# Designing a nanobody against a DUF465 domain-containing protein

Target, a DUF465 domain-containing protein: MPVKHNLYADLGVTAEEFEAHKKKDSRLSTLEEDYLRKDKQVVEAEENASADEEVNRLRKERLKIKDEITVHLRKP

Starting nanobody: QVQLQESGGGLVQPGSSLRLSCAASGFIFKFYNMHWVRQAPGKGPEWVSSISPNGGTTNYATSVKGRFSISRDNPSKTLYLQMNSLRPEDSAVYYCARALLSTPYADDSSFDYRGQGTQVTVSS

Predicted starting complex, target first:
């Protein structure tokens, strides 16, 4: 069964904390949009029982975007 | 075997318009952010524009904002760049590129594939 991925919980931040970071780093806003779009693709592929290889590729791509967000959250 | 093939370049006068196309194959086109990047002789690559997978979000470099328009047609797996009010400084080889991110970093590391490019030359 598809599960919507909770970005903020995975990052260990609250929505308020994440919004504060976005004010200091405008790229976080575009990265969040990239993540949410990829997450929607993952969910739809899981719900449609797409081939395992395609679902795994989409999950890896989603993880790469989350990793990029983590880099920006660590910026001084 | 991801393939991106640009077309539509040419030699034009300042103030002219051109429309670039990029034919994509070998991947699920509608899942990826697509970009235009240009490179003038003796310079590094310059990001020009991006478009989200469903076409709903577009971004432009300051140097082209208001003059260029990016679009995509997902059924035909084609990316476009409408270039209006062309200037000599727009002369470059234009590449379409696939990226995971909608806004790449200044270096080229954020693009995983690009085409061979199409030459745009703006001169009197």
């Amino acid at each position: 069964m598809p599960v919507k991925h909770n970005l903020y919980a995975d990052l260990g931040v609250t929505a308020e904390e994440f919004e504060a970071h976005k004010k200091k780093d405008s790229r976080l806003s575009t990265l969040e949009e990239d993540y949410l779009r990829k997450d929607k693709q993952v969910v739809e592929a899981e719900e449609n029982a797409s081939a395992d290889e395609e679902v795994n590729r989409l999950r890896k791509e989603r993880l790469k975007i989350k990793d990029e967000i983590t880099v920006h959250l660590r910026k001084p | 075997q991801v393939q991106l093939q640009e077309s539509g370049g040419g030699l034009v006068q300042p103030g002219s318009s051109l429309r670039l196309s990029c034919a994509a194959s070998g991947f699920i086109f509608k899942f990826y952010n697509m970009h235009w990047v240009r490179q003038a002789p003796g310079k590094g690559p310059e990001w020009v524009s991006s478009i989200s997978p469903n076409g709903g979000t577009t971004n432009y470099a300051t140097s082209v904002k208001g003059r260029f328009s990016i679009s995509r047609d997902n059924p035909s797996k084609t990316l476009y760049l409408q270039m209006n009010s062309l200037r000599p400084e727009d002369s470059a080889v234009y590449y379409c590129a696939r990226a995971l991110l909608s806004t790449p970093y200044a270096d080229d590391s954020s693009f995983d594939y690009r085409g061979q490019g199409t030459q745009v030359t703006v001169s009197s």

The site is helical and mixes charged with hydrophobic side chains. From the binder's CDR1 loop, I28 rests against target E54, F31 meets K38, Q41 and L58, and Y32 meets E61. From CDR3, L100 and L101 cover target L31, E61, K64 and I65, while S102 hydrogen-bonds to D34.

Numbering runs sequentially along each chain, with no antibody scheme, and every substitution is in the binder. All structures and changes in binding here are predictions, not measurements.

## F31Y

Problem: What does adding a hydroxyl in CDR1 through F31Y do?

Solution: It gives a predicted gain and becomes the current lead. Both residues hydrogen-bond through the backbone to target K38 and Q41 and lie against Q41 and L58, so the contacts leave the gain unexplained.

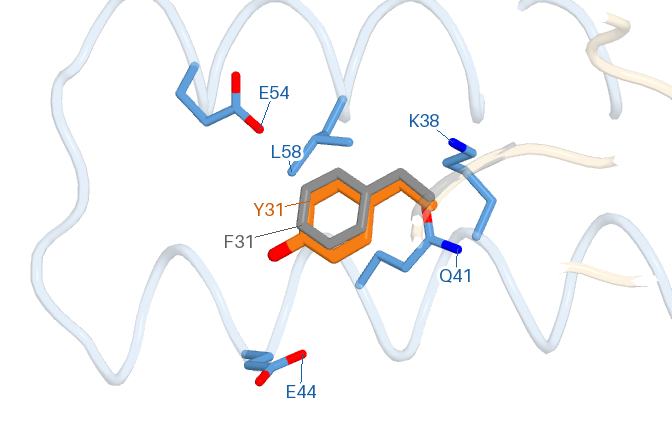
F31Y near target K38, Q41, E54 and L58, with the old side chain gray, the new orange and target residues blue. The close-ups each come from a single predicted structure, whose polar contacts are dashed; only those that persist from model to model count as bonds in the text.

## S110D

Problem: Does a negative charge in CDR3, S110D, matter?

Solution: Predicted binding is about the same, and S110 stays. Neither residue keeps in touch with the target, which probably explains the indifference.

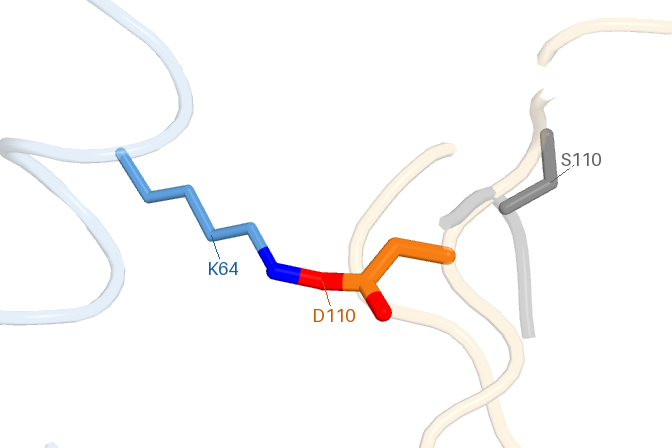
S110D with target K64.

## P53L

Problem: P53L trades a rigid CDR2 proline for leucine. What follows?

Solution: The prediction hardly moves, so proline remains. Either residue leans on target R37, suggesting that both supply suitable nonpolar surface.

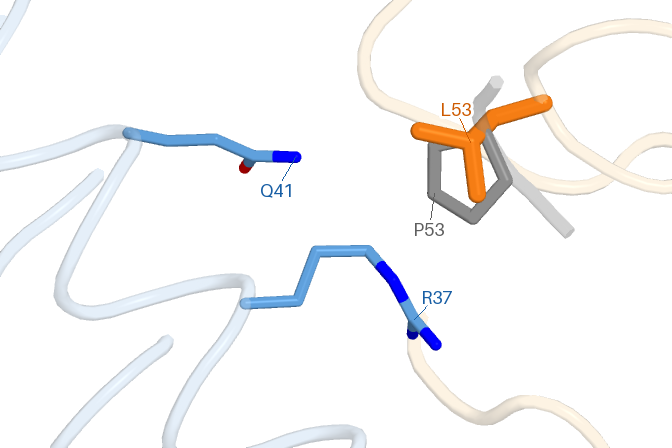
P53L with target R37 and Q41.

## I28N

Problem: How does I28N, a polar substitution of similar size in CDR1, fare?

Solution: It comes out behind in the prediction and is dropped. I28 rests against target E54, whereas the variant has no reliable placement. Asparagine may suit the glutamate's carbon stem less well.

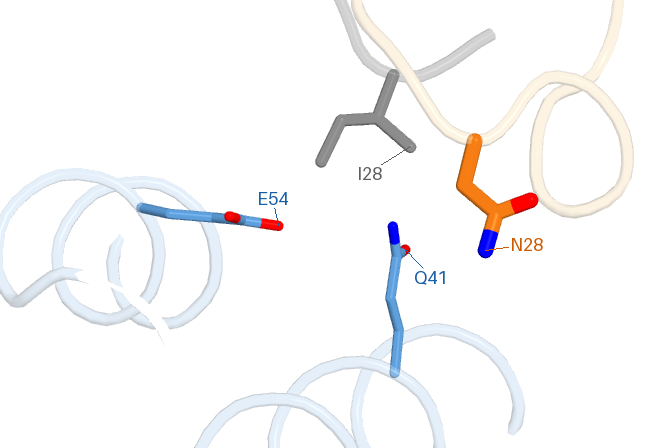
I28N with target Q41 and E54.

## Y31S

Problem: Y31S keeps a hydroxyl but removes the ring. What happens?

Solution: Computed binding goes down sharply, and Y31 stays. Tyrosine lies against target Q41 and L58, with backbone bonds to K38 and Q41; the serine variant's position is uncertain. Since serine also has a backbone, the missing ring is the likely cause.

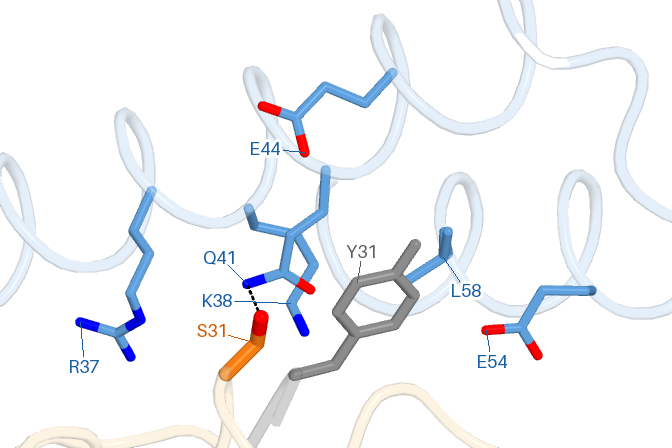
Y31S with target K38, Q41, E54 and L58.

## Y32H

Problem: What comes of a smaller aromatic ring in CDR1, Y32H?

Solution: A large predicted loss rules it out. Y32 both touches and hydrogen-bonds to target E61, while histidine yields no trustworthy complex. Its shorter reach may not span that gap.

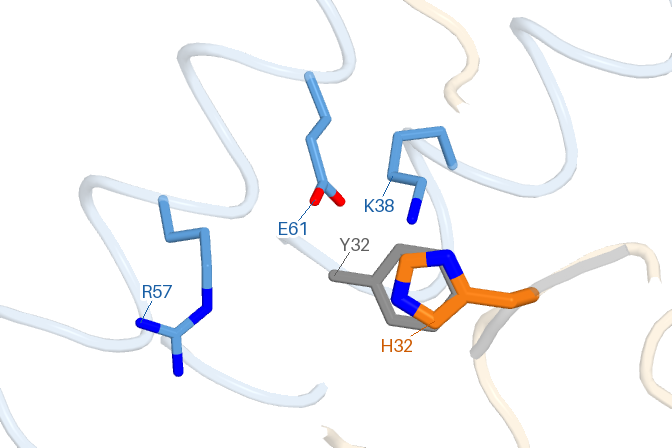
Y32H laid onto the earlier design's pose, with target K38, R57 and E61.

## Y105R

Problem: Y105R puts a positive charge in CDR3. How does it compare?

Solution: Predicted binding is stronger, and Y105R joins F31Y in the current lead. Y105 lies against target R27 and hydrogen-bonds to it; arginine instead forms a salt bridge with target E68. That charge pairing appears to be worth more than the contacts it replaces.

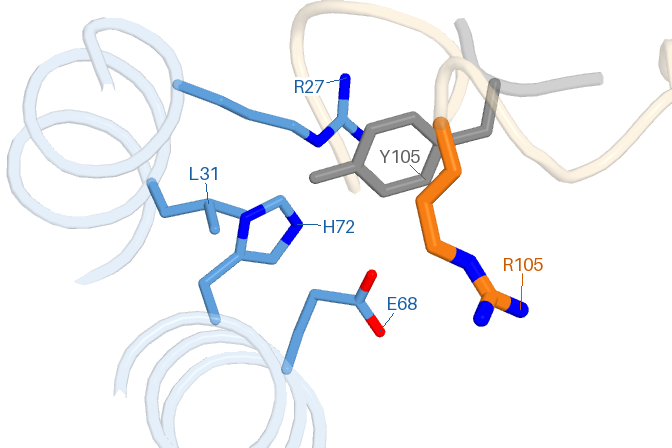
Y105R with target R27, L31, E68 and H72.

## T103E

Problem: What does a glutamate in the same loop, T103E, do?

Solution: Computed binding stays roughly level, so T103 is kept. Threonine only grazes target R27 and T30. Glutamate adds a salt bridge and backbone hydrogen bond to R27, and touches and hydrogen-bonds to T30. The cost of stripping water from a charge may cancel these additions.

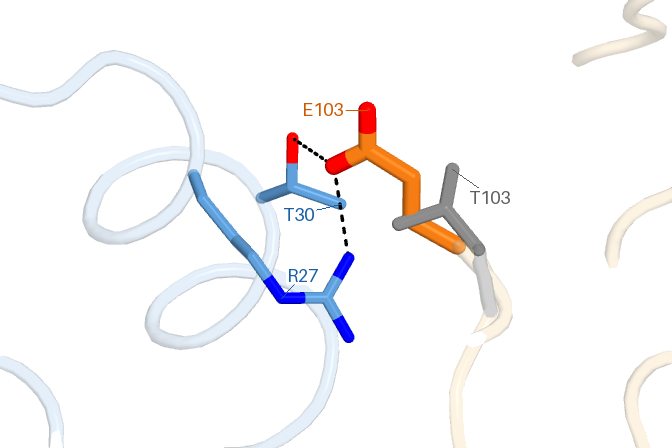
T103E with target R27 and T30.

## T103E and P104D

Problem: Suppose T103E comes with its CDR3 neighbour P104D. What then?

Solution: The pair brings a predicted loss and is set aside. E103 still bridges to target R27, position 104 has no lasting contact before or after, and binder I28 leaves target E54. Since T103E alone is neutral, P104D is implicated in this pairing, perhaps by loosening the loop.

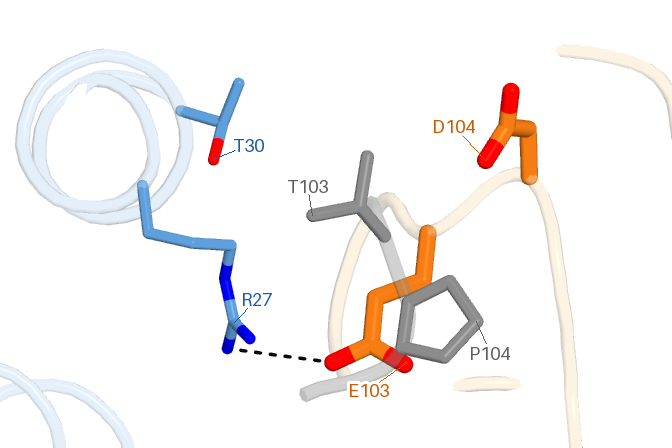
T103E and P104D with target R27 and T30.

## Y32H with R105 present

Problem: How does Y32H fare now that the current lead carries R105?

Solution: Predicted binding is again far weaker, and tyrosine stays. Its hold on target E61 gives way to an unreliable complex, so the CDR3 salt bridge apparently cannot compensate.

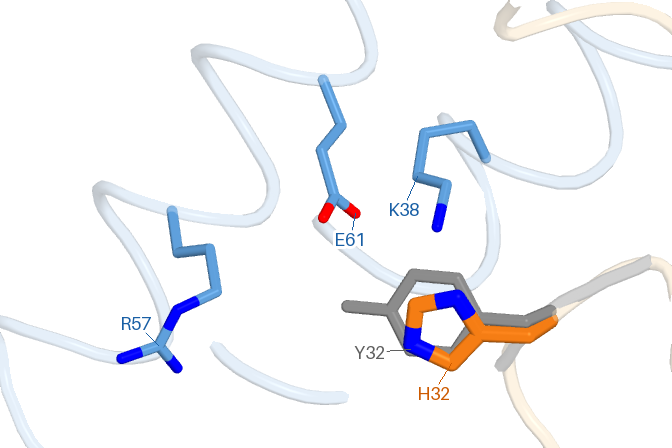
Y32H overlaid on the earlier design's pose, with target K38, R57 and E61.

## P53N

Problem: What if CDR2 takes a polar amide through P53N?

Solution: The variant falls far behind in the prediction and is discarded. Proline rests on target R37; with asparagine, no clear arrangement emerges. Because leucine is tolerated, nonpolar surface seems to matter more here than proline's rigidity.

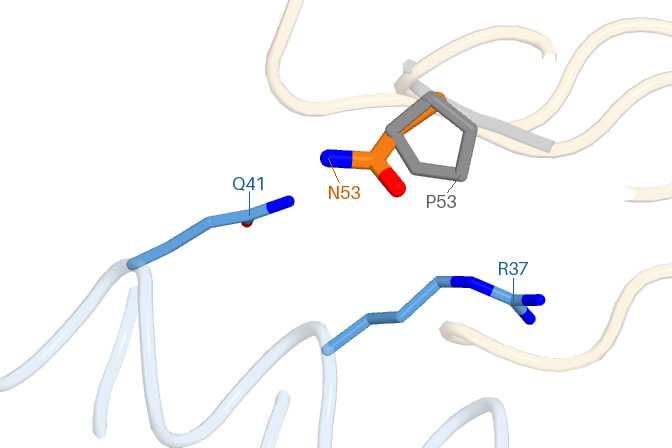
P53N laid onto the earlier design's pose, with target R37 and Q41.

## Y32S

Problem: Y32S offers a hydroxyl on a short side chain. What is the effect?

Solution: Computed binding drops steeply, so Y32 remains. The variant cannot be placed with confidence. Serine presumably lacks both the reach to bond with target E61 and the ring to lie against it.

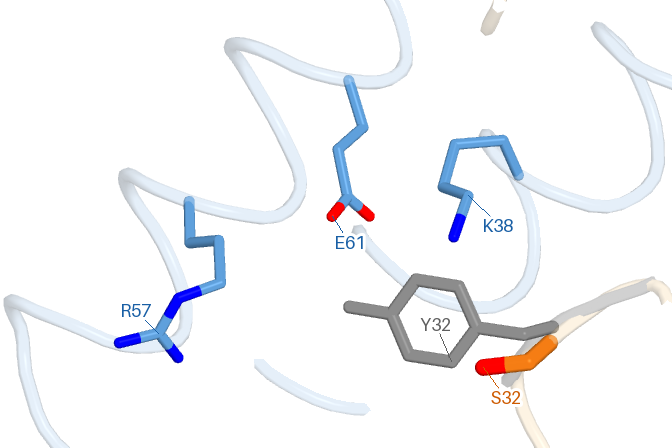
Y32S overlaid on the earlier design's pose, with target K38, R57 and E61.

## A99S and L101Y

Problem: A99S and L101Y bring hydroxyls and a ring to CDR3. How does the pair do?

Solution: It gives a large predicted gain, and both enter the current lead. Position 99 makes no stable target contact either way. Y101, like the leucine it replaces, touches target L31, I65 and E68. Binder T103 settles against target T30, while binder L100 leaves I65. The ring may fill this patch better, or serine may shape the loop; neither is tested alone.

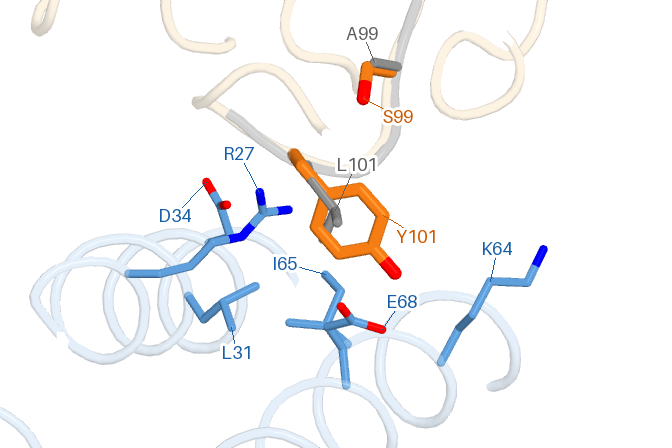
L101Y and A99S with target residues including L31, I65 and E68.

## L100G and T103L

Problem: What happens when L100G removes a CDR3 leucine and T103L adds one nearby?

Solution: Predicted binding is much weaker, and neither is kept. L100 lies against target E61 and K64, and T103 against T30, but the variant has no dependable pose. Glycine may leave a gap, or the new leucine may crowd T30; their effects cannot be separated.

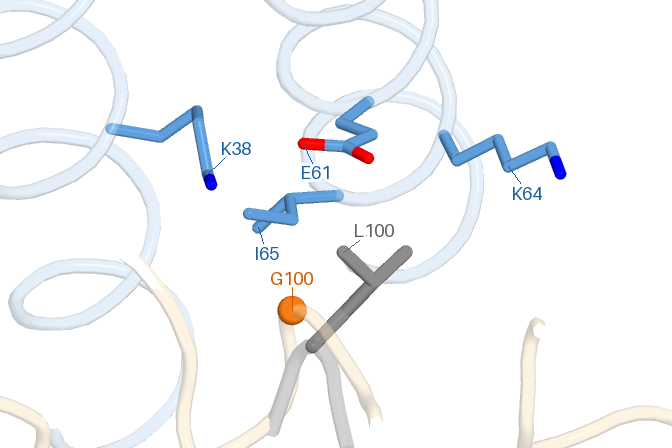
L100G with target K38, E61, K64 and I65.

## N33D

Problem: N33D turns a CDR1 amide into an acid. What results?

Solution: The predicted loss is large, and N33 stays. Asparagine merely brushes target D34, while aspartate forms a salt bridge with target R37. However, binder Y31 loses its backbone bond to K38 and the contacts it now has with E54, bonding to target E44 instead. Binder R98 gains a salt bridge to target E61, but binder D112 brings a like charge near that glutamate. The rearrangement seems to cost more than the bridges return.

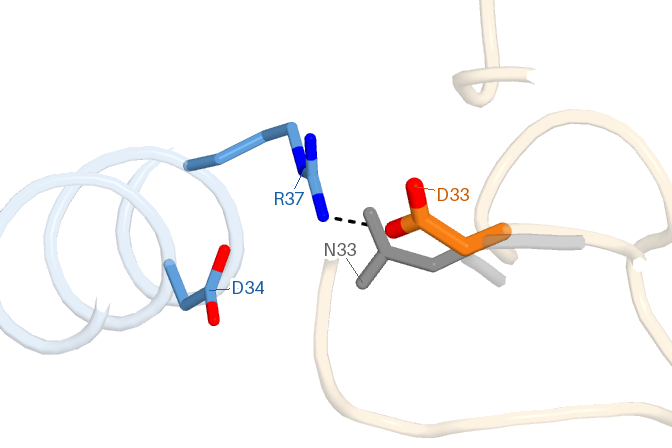
N33D with target D34 and R37.

## Y32N and T57K

Problem: How do Y32N in CDR1 and T57K in CDR2 fare together?

Solution: They come out far behind in the prediction and are dropped. Y32's bond to target E61 and T57's to R37 vanish, and neither replacement finds a steady partner. The binder shifts, and its P104 loses a backbone bond to target R27. Losing Y32 fits the earlier results, though lysine near R37 may also contribute.

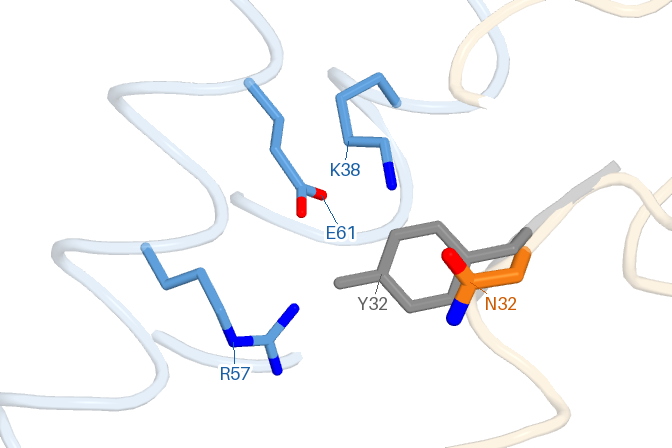
Y32N with target K38, R57 and E61.

## Y31R

Problem: What does a long, positive side chain do in CDR1, as in Y31R?

Solution: Computed binding goes far down, so tyrosine is retained. In the current lead, Y31 lies against target Q41, E54 and L58, hydrogen-bonds to E54, and keeps its backbone bonds. Arginine could in principle pair with E54, yet gives no convincing complex. Taken with phenylalanine and serine, this suggests a need for an aromatic ring.

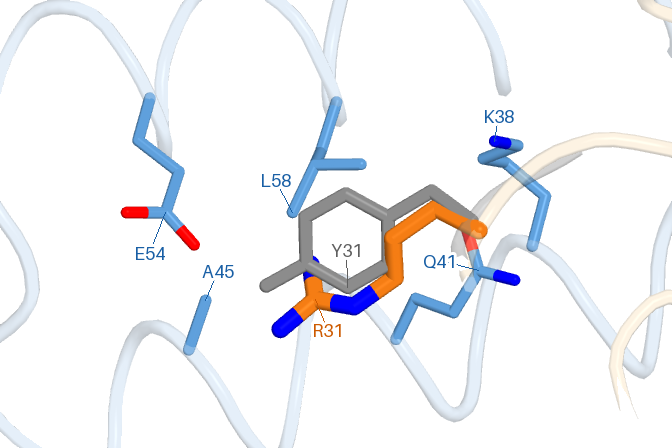
Y31R laid onto the earlier design's pose, with target K38, Q41, E54 and L58.

## Y101R and S102N

Problem: What follows from Y101R and S102N, side by side in CDR3?

Solution: A large predicted loss leaves the current lead unchanged. Y101 covers target L31, I65 and E68, and S102 bonds to D34 through backbone and side chain; the variant's placement is uncertain. Arginine may suit the hydrophobic patch poorly, or asparagine may disturb the bonds to D34, but neither is isolated.

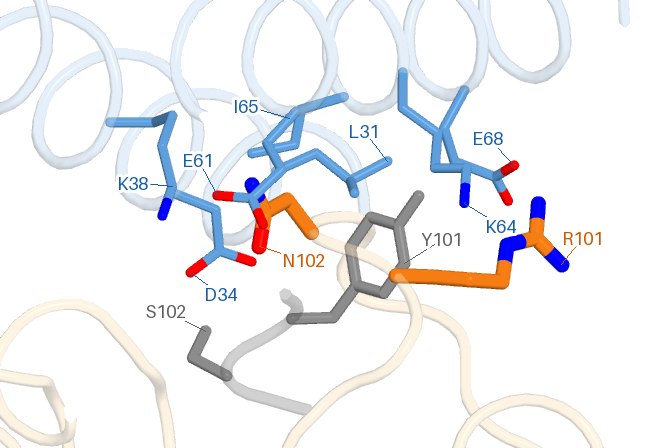
Y101R and S102N laid onto the earlier design's pose, with target L31, D34, I65 and E68.

## What this target wants

The best design carries F31Y, A99S, L101Y and Y105R. Its predicted binding is far stronger than the starting nanobody's, and its interface is modelled with confidence.

Final sequence: QVQLQESGGGLVQPGSSLRLSCAASGFIFKYYNMHWVRQAPGKGPEWVSSISPNGGTTNYATSVKGRFSISRDNPSKTLYLQMNSLRPEDSAVYYCARSLYSTPRADDSSFDYRGQGTQVTVSS

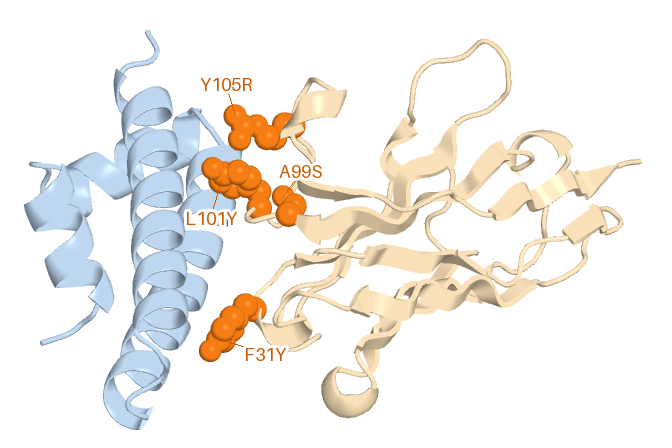
The whole final complex, with the target pale blue, the binder pale orange and side chains that differ from the start as orange spheres.

In CDR1, the predictions favor tyrosine at 31 against target Q41, E54 and L58, tyrosine at 32 reaching E61, and hydrophobic I28 beside E54. In CDR2, they favor a nonpolar residue at 53 against target R37, which binder S52 and T57 also contact.

In CDR3, the favored combination has L100 on target E61 and K64, Y101 (accompanied by S99) over L31, I65 and E68, small polar S102 bonding to D34, and positive R105 pairing with E68 despite the nearby target R27.

The predictions argue against giving up the ring at 31 or the tyrosine at 32, placing asparagine at 28 or 53, and putting aspartate at 33. Even on this charged surface, they reward a new salt bridge only sometimes, so each should be weighed against the contacts it disturbs.